User: I want to learn what makes a nanobody better against a helix-turn-helix domain-containing protein from Bacillota. Here are the sequences, each numbered sequentially from its first residue.
Target: MSYFGTIYADTELPSRAKAVYMYLRDRSDAEGKCWPGIKTIASDMKLSRSTVKRALHDLEQHGYLKKASRHRPNGSSTSNLYTVK
Starting nanobody: QVQLQESGGGLVQPGGSLRLSCAASGRFSSTADMSWFRQAPGKEREFVAVAMWIAGMTFYADSVQGRFTVSRDDAKNTVYLQMNSLKPEDTAVYYCAILEDTSPHSSVRYWGQGTQVTVSA

The predicted pose of the binder on its target:
């Protein structure tokens, strides 16, 4: 089964979660890592920020991605690091 | 229930083109994705292309990228697959599928019956 075929076989995820996954995979490096901000994802996909957050949560809960916090040198938060699985 | 009917398959020479159609009938959400899968003899069914509801996004398997184009006509509840530059390895039964969300956290998929595409000299 192809990479996209695997997620499309999963009936535990709604279409919007699958869409966010494909968005992240498309922007991931060779190690599956990317770090777009919530605002950027929402704007690019024409979804609300709350919808994007919910989709990311679903993906993390089902093992399709891992999330890690990132901070600037001054300690302020920046976008999360996502590892797409 | 949703019912899907593929059409447009057939025999074509390498380098040729075919256009598949899949009409959906029955009750389903306007926020459903429409997609194509294929299964060659002796192989597992594989993803080919999807026309997502969200943002009009489309995605393709690497093996068909640049040669196949998926599109949808929501007024007719129909998804299309334009297949160009066909190769013998594209020979398969092609299935359309609809993915419909059933809750904020779950979905259901409906499958068509399949249409045969054969690419042979």
């Amino acid at each position: 089964m192809s990479y996209f075929g695997t997620i499309y076989a999963d009936t535990e995820l709604p279409s919007r979660a699958k869409a966010v996954y494909m968005y992240l995979r498309d922007r991931s490096d060779a190690e599956g890592k990317c770090w777009p901000g919530i605002k950027t994802i929402a704007s690019d996909m024409k979804l609300s920020r709350s919808t994007v957050k919910r989709a990311l949560h679903d993906l993390e809960q089902h093992g399709y991605l891992k999330k890690a916090s990132r901070h600037r040198p001054n300690g302020s938060s920046t976008s999360n690091l996502y590892t797409v699985k | 229930q949703v019912q899907l009917q593929e059409s447009g398959g057939g025999l074509v020479q390498p380098g040729g083109s075919l256009r598949l159609s899949c009409a959906a009938s029955g009750r389903f959400s306007s926020t459903a994705d429409m997609s194509w899968f294929r299964q060659a003899p002796g192989k597992e069914r594989e993803f080919v292309a999807v026309a997502m509801w969200i943002a009009g996004m489309t995605f393709y398997a690497d093996s068909v990228q640049g040669r196949f184009t998926v599109s949808r006509d929501d007024a007719k509840n129909t998804v299309y697959l334009q297949m160009n530059s066909l190769k013998p390895e594209d020979t398969a039964v092609y299935y359309c599928a609809i993915l419909e969300d059933t809750s904020p956290h779950s979905s259901v998929r409906y499958w068509g019956q399949g249409t045969q595409v054969t690419v042979s000299a």
Where does the nanobody sit?

Model: It sits on a surface that mixes greasy and charged residues. CDR3 runs along the target's T11-P14 loop and reaches S15 and R16, with D101 pairing with R16. CDR2 lies over K18, A19, M22 and M45, and D33 in CDR1 hydrogen-bonds to S15. These structures are modelled, and each effect on binding is read from a computed interface score, not from an experiment.

User: Take I54->L/F59->L/S106->T. What happens?

Model: This design is predicted to bind worse than the start, which stays the running best. In CDR2, I54 packs against the target's R16, A19, M45 and L47, and F59 against F4 and M22; S106 in CDR3 only grazes the T11-P14 loop. With the mutations, the model finds no placement it trusts. F59->L gives up an aromatic ring between two greasy residues, a possible cause, but the three changes can't be separated.

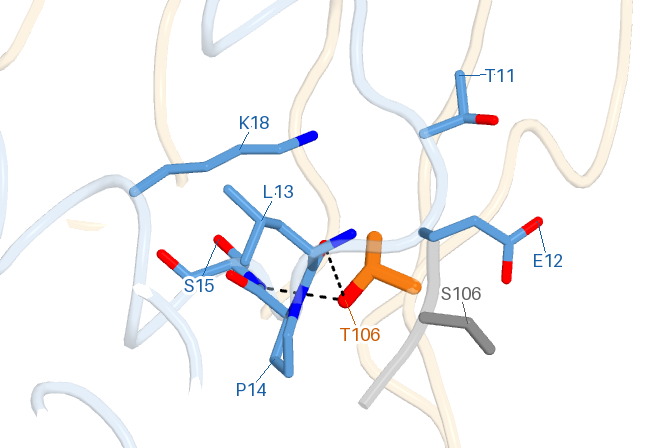
S106->T near the target's T11, E12, L13, P14, S15 and K18, with the old side chain gray, the new one orange and the target's residues blue. Each close-up shows one of several predicted models, with close polar atoms joined by dashes; only those that persist from model to model count as bonds in the text.

User: And L99->M/P104->W/H105->R, all in CDR3?

Model: Predicted affinity is lower, so the start remains the running best. L99 packs on the target's Y8, S15 and K18, P104 lightly meets P14, R16 and D58, and H105 hydrogen-bonds to D58. None of these contacts can be relied on in the mutant's model. Losing proline's stiff ring at 104 may disturb the loop, though the blame is shared.

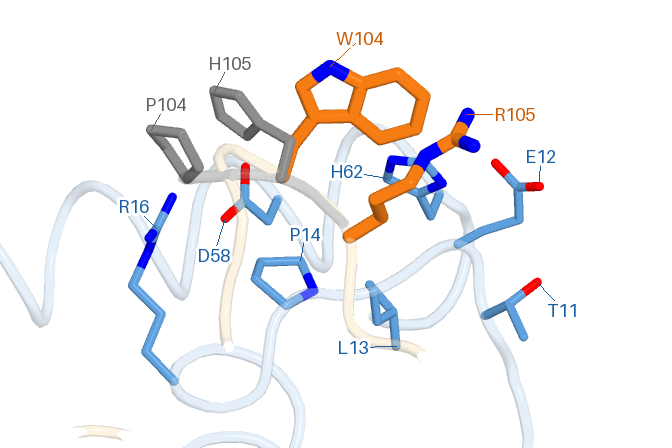
P104->W and H105->R near the target's T11, E12, L13, P14, R16, D58 and H62.

User: What does S106->Q do on its own?

Model: It leaves predicted binding about where it was, and the running best doesn't change. Q106 gains a backbone pairing with the target's T11, packing on P14 and S15, and a hydrogen bond to K18. Meanwhile I54 loses M45, H105 loses its bond to D58, and R109 loses its bond to the backbone of Y8. The new polar contacts probably just offset the lost ones.

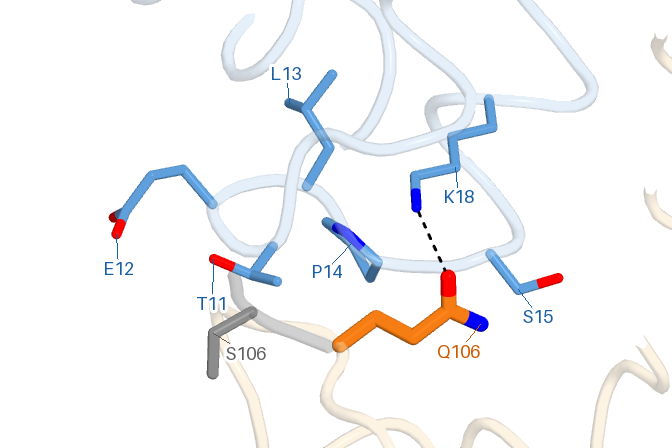
S106->Q near the target's T11, E12, L13, P14, S15 and K18.

User: Consider L99->R/H105->G/S107->V.

Model: This design is predicted to diminish binding, and the start is still the running best. L99 offers a greasy side chain to Y8, S15 and K18; H105 bonds to D58; S107 pairs with T11 and bonds to the backbone of L13. The mutant has no dependable pose. R99 would bring positive charge towards the target's K18, a plausible source of repulsion, but the other two mutations may contribute.

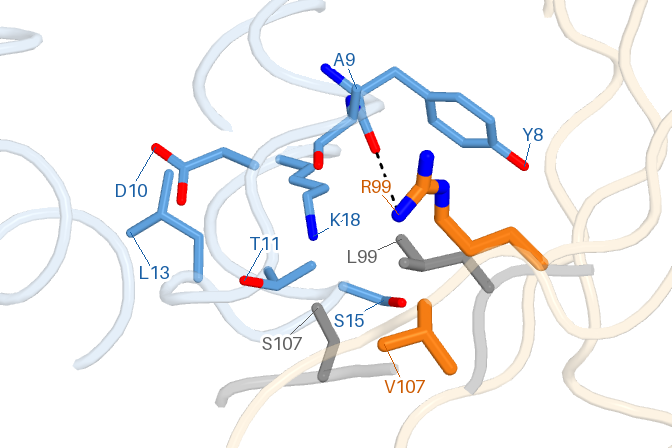
L99->R and S107->V near the target's Y8, A9, D10, T11, L13, S15 and K18.

User: How about S107->T/R109->I, towards the end of CDR3?

Model: Predicted affinity is essentially unchanged, so the running best stays put. T107 keeps the backbone pairing with T11 but loses the bond to L13. R109 had bonded to the backbone of Y8 while lying close to the like-charged K18; I109 packs on A9 and T11 instead. Greasy contact seems to stand in for the polar contact here.

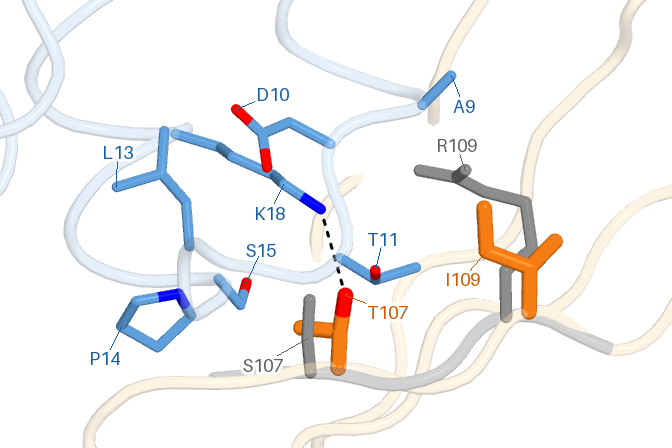
S107->T and R109->I near the target's A9, D10, T11, L13, P14, S15 and K18.

User: Now M52->F/I54->L in CDR2 with H105->S in CDR3.

Model: This one is predicted to boost binding and becomes the running best, so all three mutations carry forward. M52 packed on K18, A19 and M22; F52 keeps those and adds Y8. L54 settles on M45 and K46, and the neighbouring W53 gains contacts with A19, M45 and L47. S105 gives up the bond to D58. The broad aromatic face of F52 probably suits this patch, although the trio doesn't isolate it.

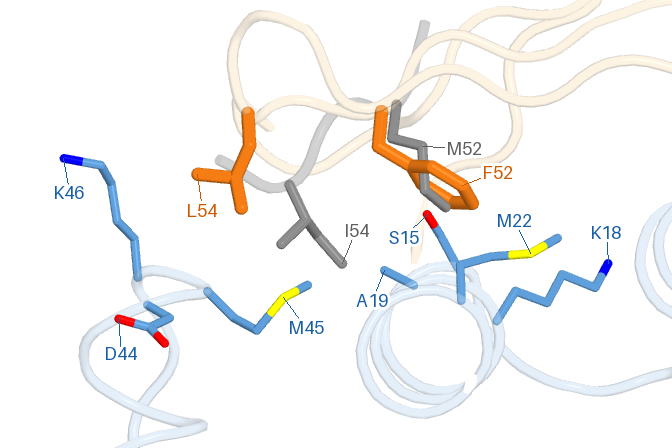
M52->F and I54->L near the target's S15, K18, A19, M22, D44, M45 and K46.

User: From there, what about F52->Q/S103->E/P104->Q?

Model: Predicted binding is far worse, and the running best is kept. F52 covers Y8, K18, A19 and M22, while the backbones of S103 and P104 both hydrogen-bond to R16 and P104 also packs on R54. The mutant's pose is not trustworthy. Q52 puts a polar group where an aromatic ring met greasy residues, which may explain part of the drop; the CDR3 changes could explain the rest.

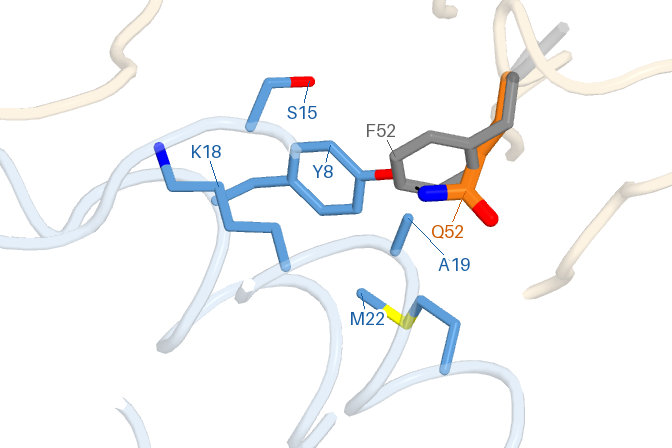
F52->Q near the target's Y8, S15, K18, A19 and M22.

User: And D101->H alone?

Model: It is predicted to bind far worse, so D101 stays in the running best. This CDR3 aspartate packs on P14, S15 and R16, bonds to the backbone of S15 and R16, and forms a salt bridge with R16. With H101 the model has no reliable pose. Losing the negative charge opposite R16 is the likely reason, and as a single mutation it carries the whole effect.

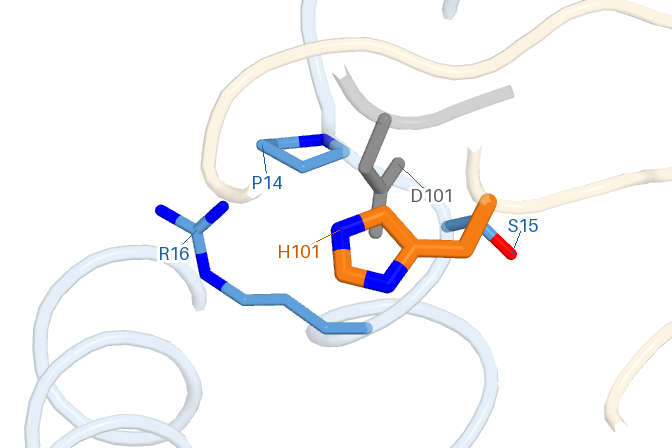
D101->H near the target's P14, S15 and R16.

User: Try S35->I/S107->D.

Model: Predicted affinity is much lower, and the running best is unchanged. S35, in CDR1, hydrogen-bonds to the target's Y8 and packs on it; S107 now only skims E12, L13 and P14. Isoleucine's side chain can't make that hydrogen bond, which may matter, but D107 arrives at the same time and could be equally responsible.

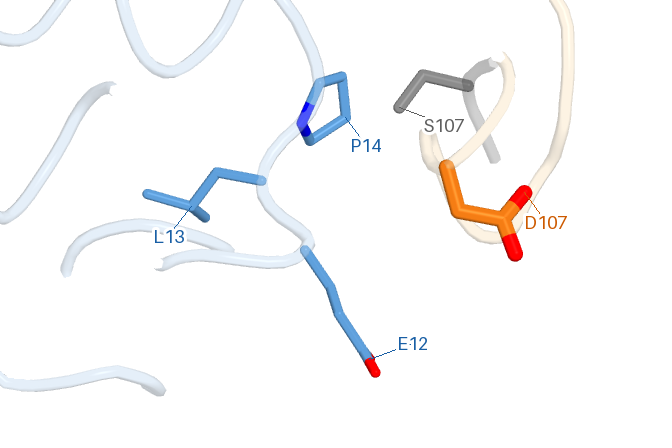
S107->D, laid onto the earlier design's pose, near the target's E12, L13 and P14.

User: What of D33->R/F52->Y/P104->G?

Model: This design is predicted to bind far worse, and the running best holds. D33 bonds to Y8 and S15, F52 covers the Y8-M22 patch, and P104 touches R16 and R54. No confident arrangement survives. D33->R swaps negative for positive at a site that includes K18, a likely handicap. Y52 is still aromatic, so its share of the loss is unclear.

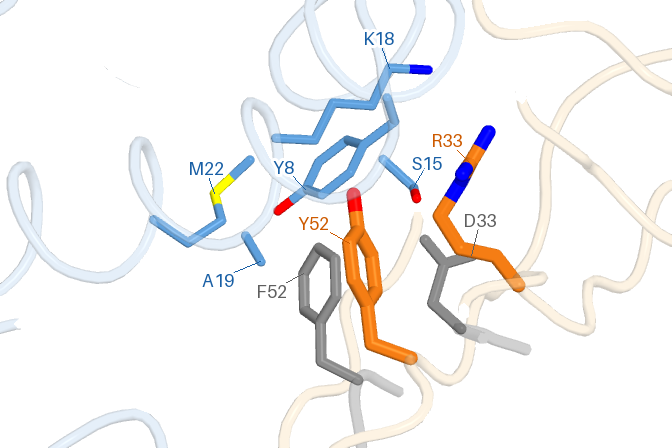
F52->Y and D33->R near the target's Y8, S15, K18, A19 and M22.

User: Does L54->I, a return to the original residue, matter?

Model: Hardly: it is predicted to bind about equally well, so L54 stays in the running best. Either side chain packs on M45 and K46. F47 also picks up F4, and D62 reaches M1 and S2, without a predicted gain. Leucine and isoleucine are similar in size and greasiness, which probably explains the tie.

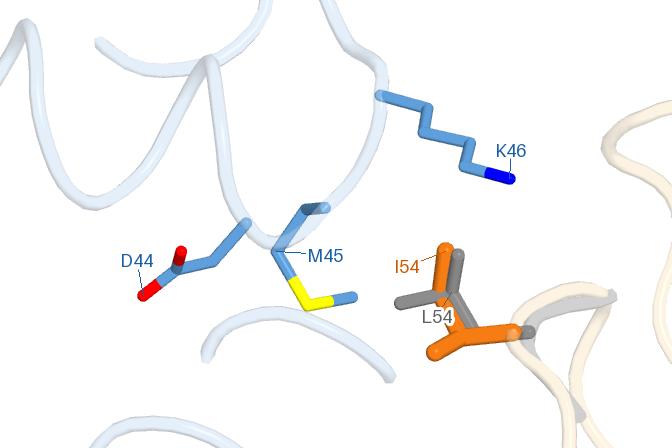
L54->I near the target's D44, M45 and K46.

User: And S35->M/F59->K/P104->D?

Model: Predicted binding falls sharply, leaving the running best as it was. S35 loses its bond to Y8, F59 its packing on F4 and M22, and P104 its contacts with R16 and R54, with no dependable pose in their place. K59 would set a charge against greasy residues, a reasonable suspect, but the three mutations are entangled.

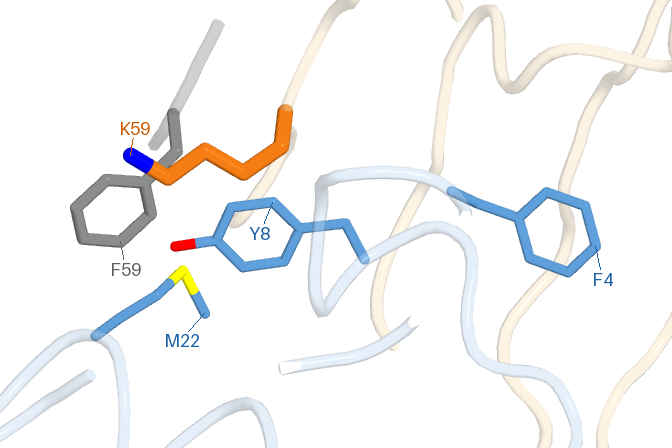
F59->K near the target's F4, Y8 and M22.

User: F52->H/L99->P?

Model: It is predicted to bind far worse, and the running best remains. F52 spans Y8, K18, A19 and M22; L99 packs on S15 and K18. Neither replacement has a trustworthy position in the model. Histidine is smaller and more polar than phenylalanine, so it may cover the greasy patch less well, though L99->P could be just as costly.

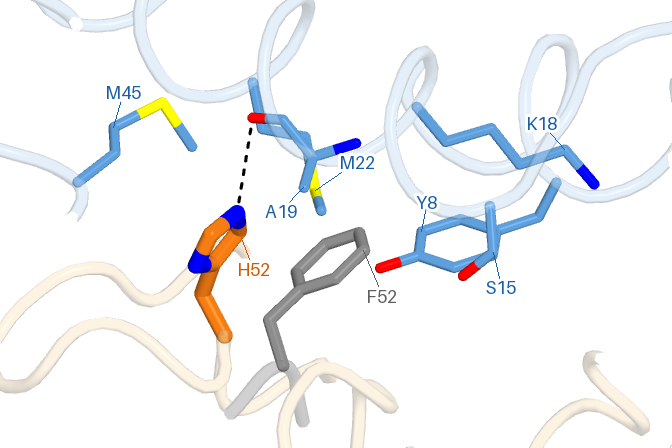
F52->H near the target's Y8, S15, K18, A19, M22 and M45.

User: Next, V50->I in CDR2 with S107->T in CDR3.

Model: Predicted affinity is higher, and both mutations join the running best. I50 still packs on Y8, as V50 did. T107 now packs on P14, where S107 made only light contact with E12, L13 and P14, and R109 gains T11. A little more greasy surface at both positions may help, but the pair doesn't show which one matters more.

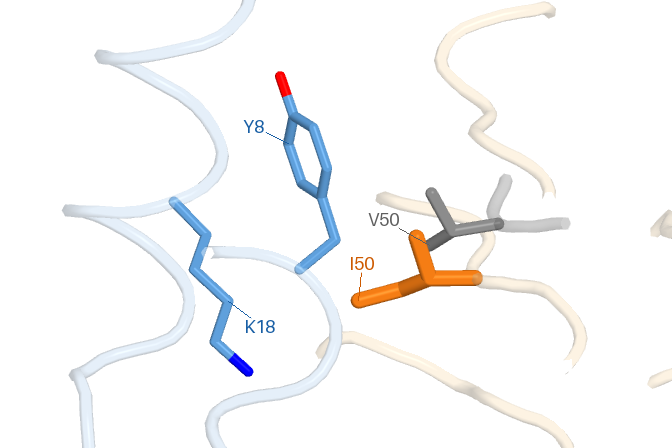
V50->I near the target's Y8 and K18.

User: Then T107->M by itself?

Model: It is predicted to bind better still, so M107 enters the running best. T107 touched P14 alone; M107 packs on E12, L13 and P14. The longer, greasier side chain probably covers more of this loop, and here the gain belongs to one mutation.

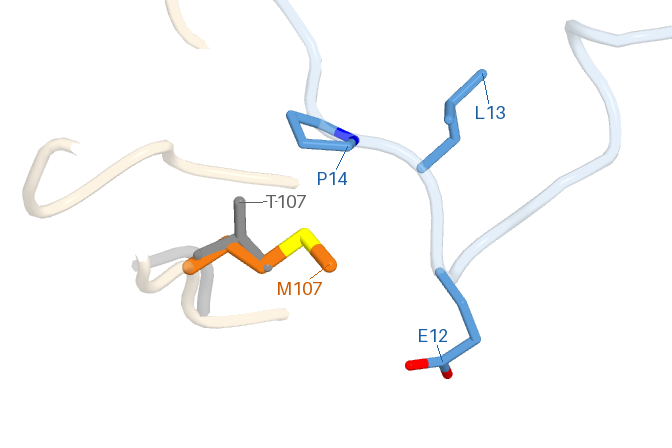
T107->M near the target's E12, L13 and P14.

User: What about G56->S/M107->T/R109->I?

Model: This design is predicted to bind far worse, and the running best stands. The binder shifts to a different pose. T107 swaps its packing for a backbone pairing with T11, and I109 packs on A9 and T11 but loses R109's salt bridge with E12. G56 had no steady contact. Undoing M107 should cost something, given the previous comparison; losing the charge pair may add to it, but the split is unknown.

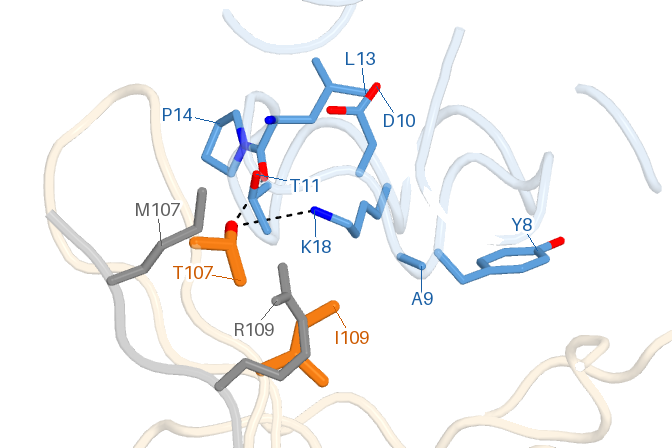
M107->T and R109->I, with the old binder laid onto the new pose, near the target's Y8, A9, D10, T11, L13, P14 and K18.

User: And A55->G/S106->A?

Model: Predicted binding is far worse, so neither mutation is kept. Neither A55 nor S106 holds a steady contact with the target, so the contacts don't explain the fall. Glycine's extra flexibility in CDR2 is one guess.

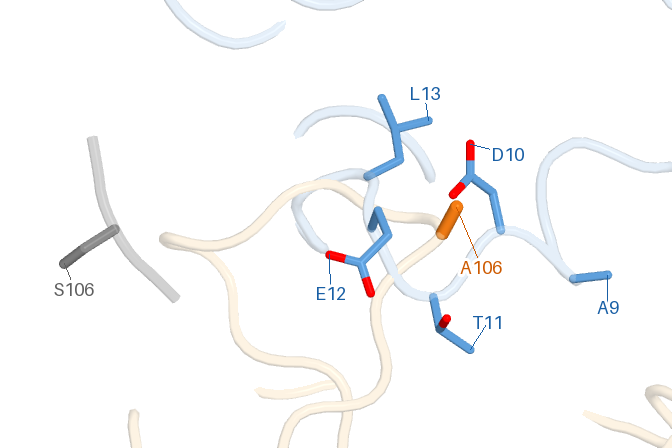
S106->A, laid onto the earlier design's pose, near the target's A9, D10, T11, E12 and L13.

User: Which design ends up ahead?

Model: The one carrying V50->I/M52->F/I54->L/H105->S/S107->M, which is predicted to bind far better than the start.
Final nanobody: QVQLQESGGGLVQPGGSLRLSCAASGRFSSTADMSWFRQAPGKEREFVAIAFWLAGMTFYADSVQGRFTVSRDDAKNTVYLQMNSLKPEDTAVYYCAILEDTSPSSMVRYWGQGTQVTVSA

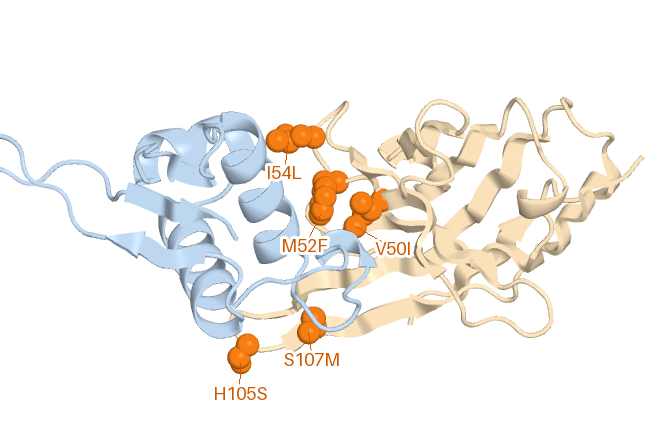
The whole final complex, with the target pale blue, the binder pale orange and the side chains that differ from the start as orange spheres.

User: So what does this target want from a binder?

Model: The predictions favor a negative charge at 101, facing R16; that is the clearest single-residue requirement. At 107 they favor a long, greasy side chain over E12, L13 and P14, with methionine ahead of threonine. At 52 they favor phenylalanine over Y8, K18, A19 and M22: glutamine, tyrosine and histidine all appear in failed designs, though never alone. Position 54 needs a greasy side chain on M45, and leucine or isoleucine will do.

Other positions look worth keeping, with less certainty because their mutations came in groups: D33 and S35 for polar contacts with S15 and Y8, F59 and L99 for greasy packing, and P104 beside R16 and R54. R109 can pair with E12, yet isoleucine there was neutral in the early background. What to avoid is removing the charge opposite R16, and probably also adding positive charge near K18 or putting polar or charged groups on the greasy patch. Even residues without steady contacts, such as A55 and S106, deserve caution.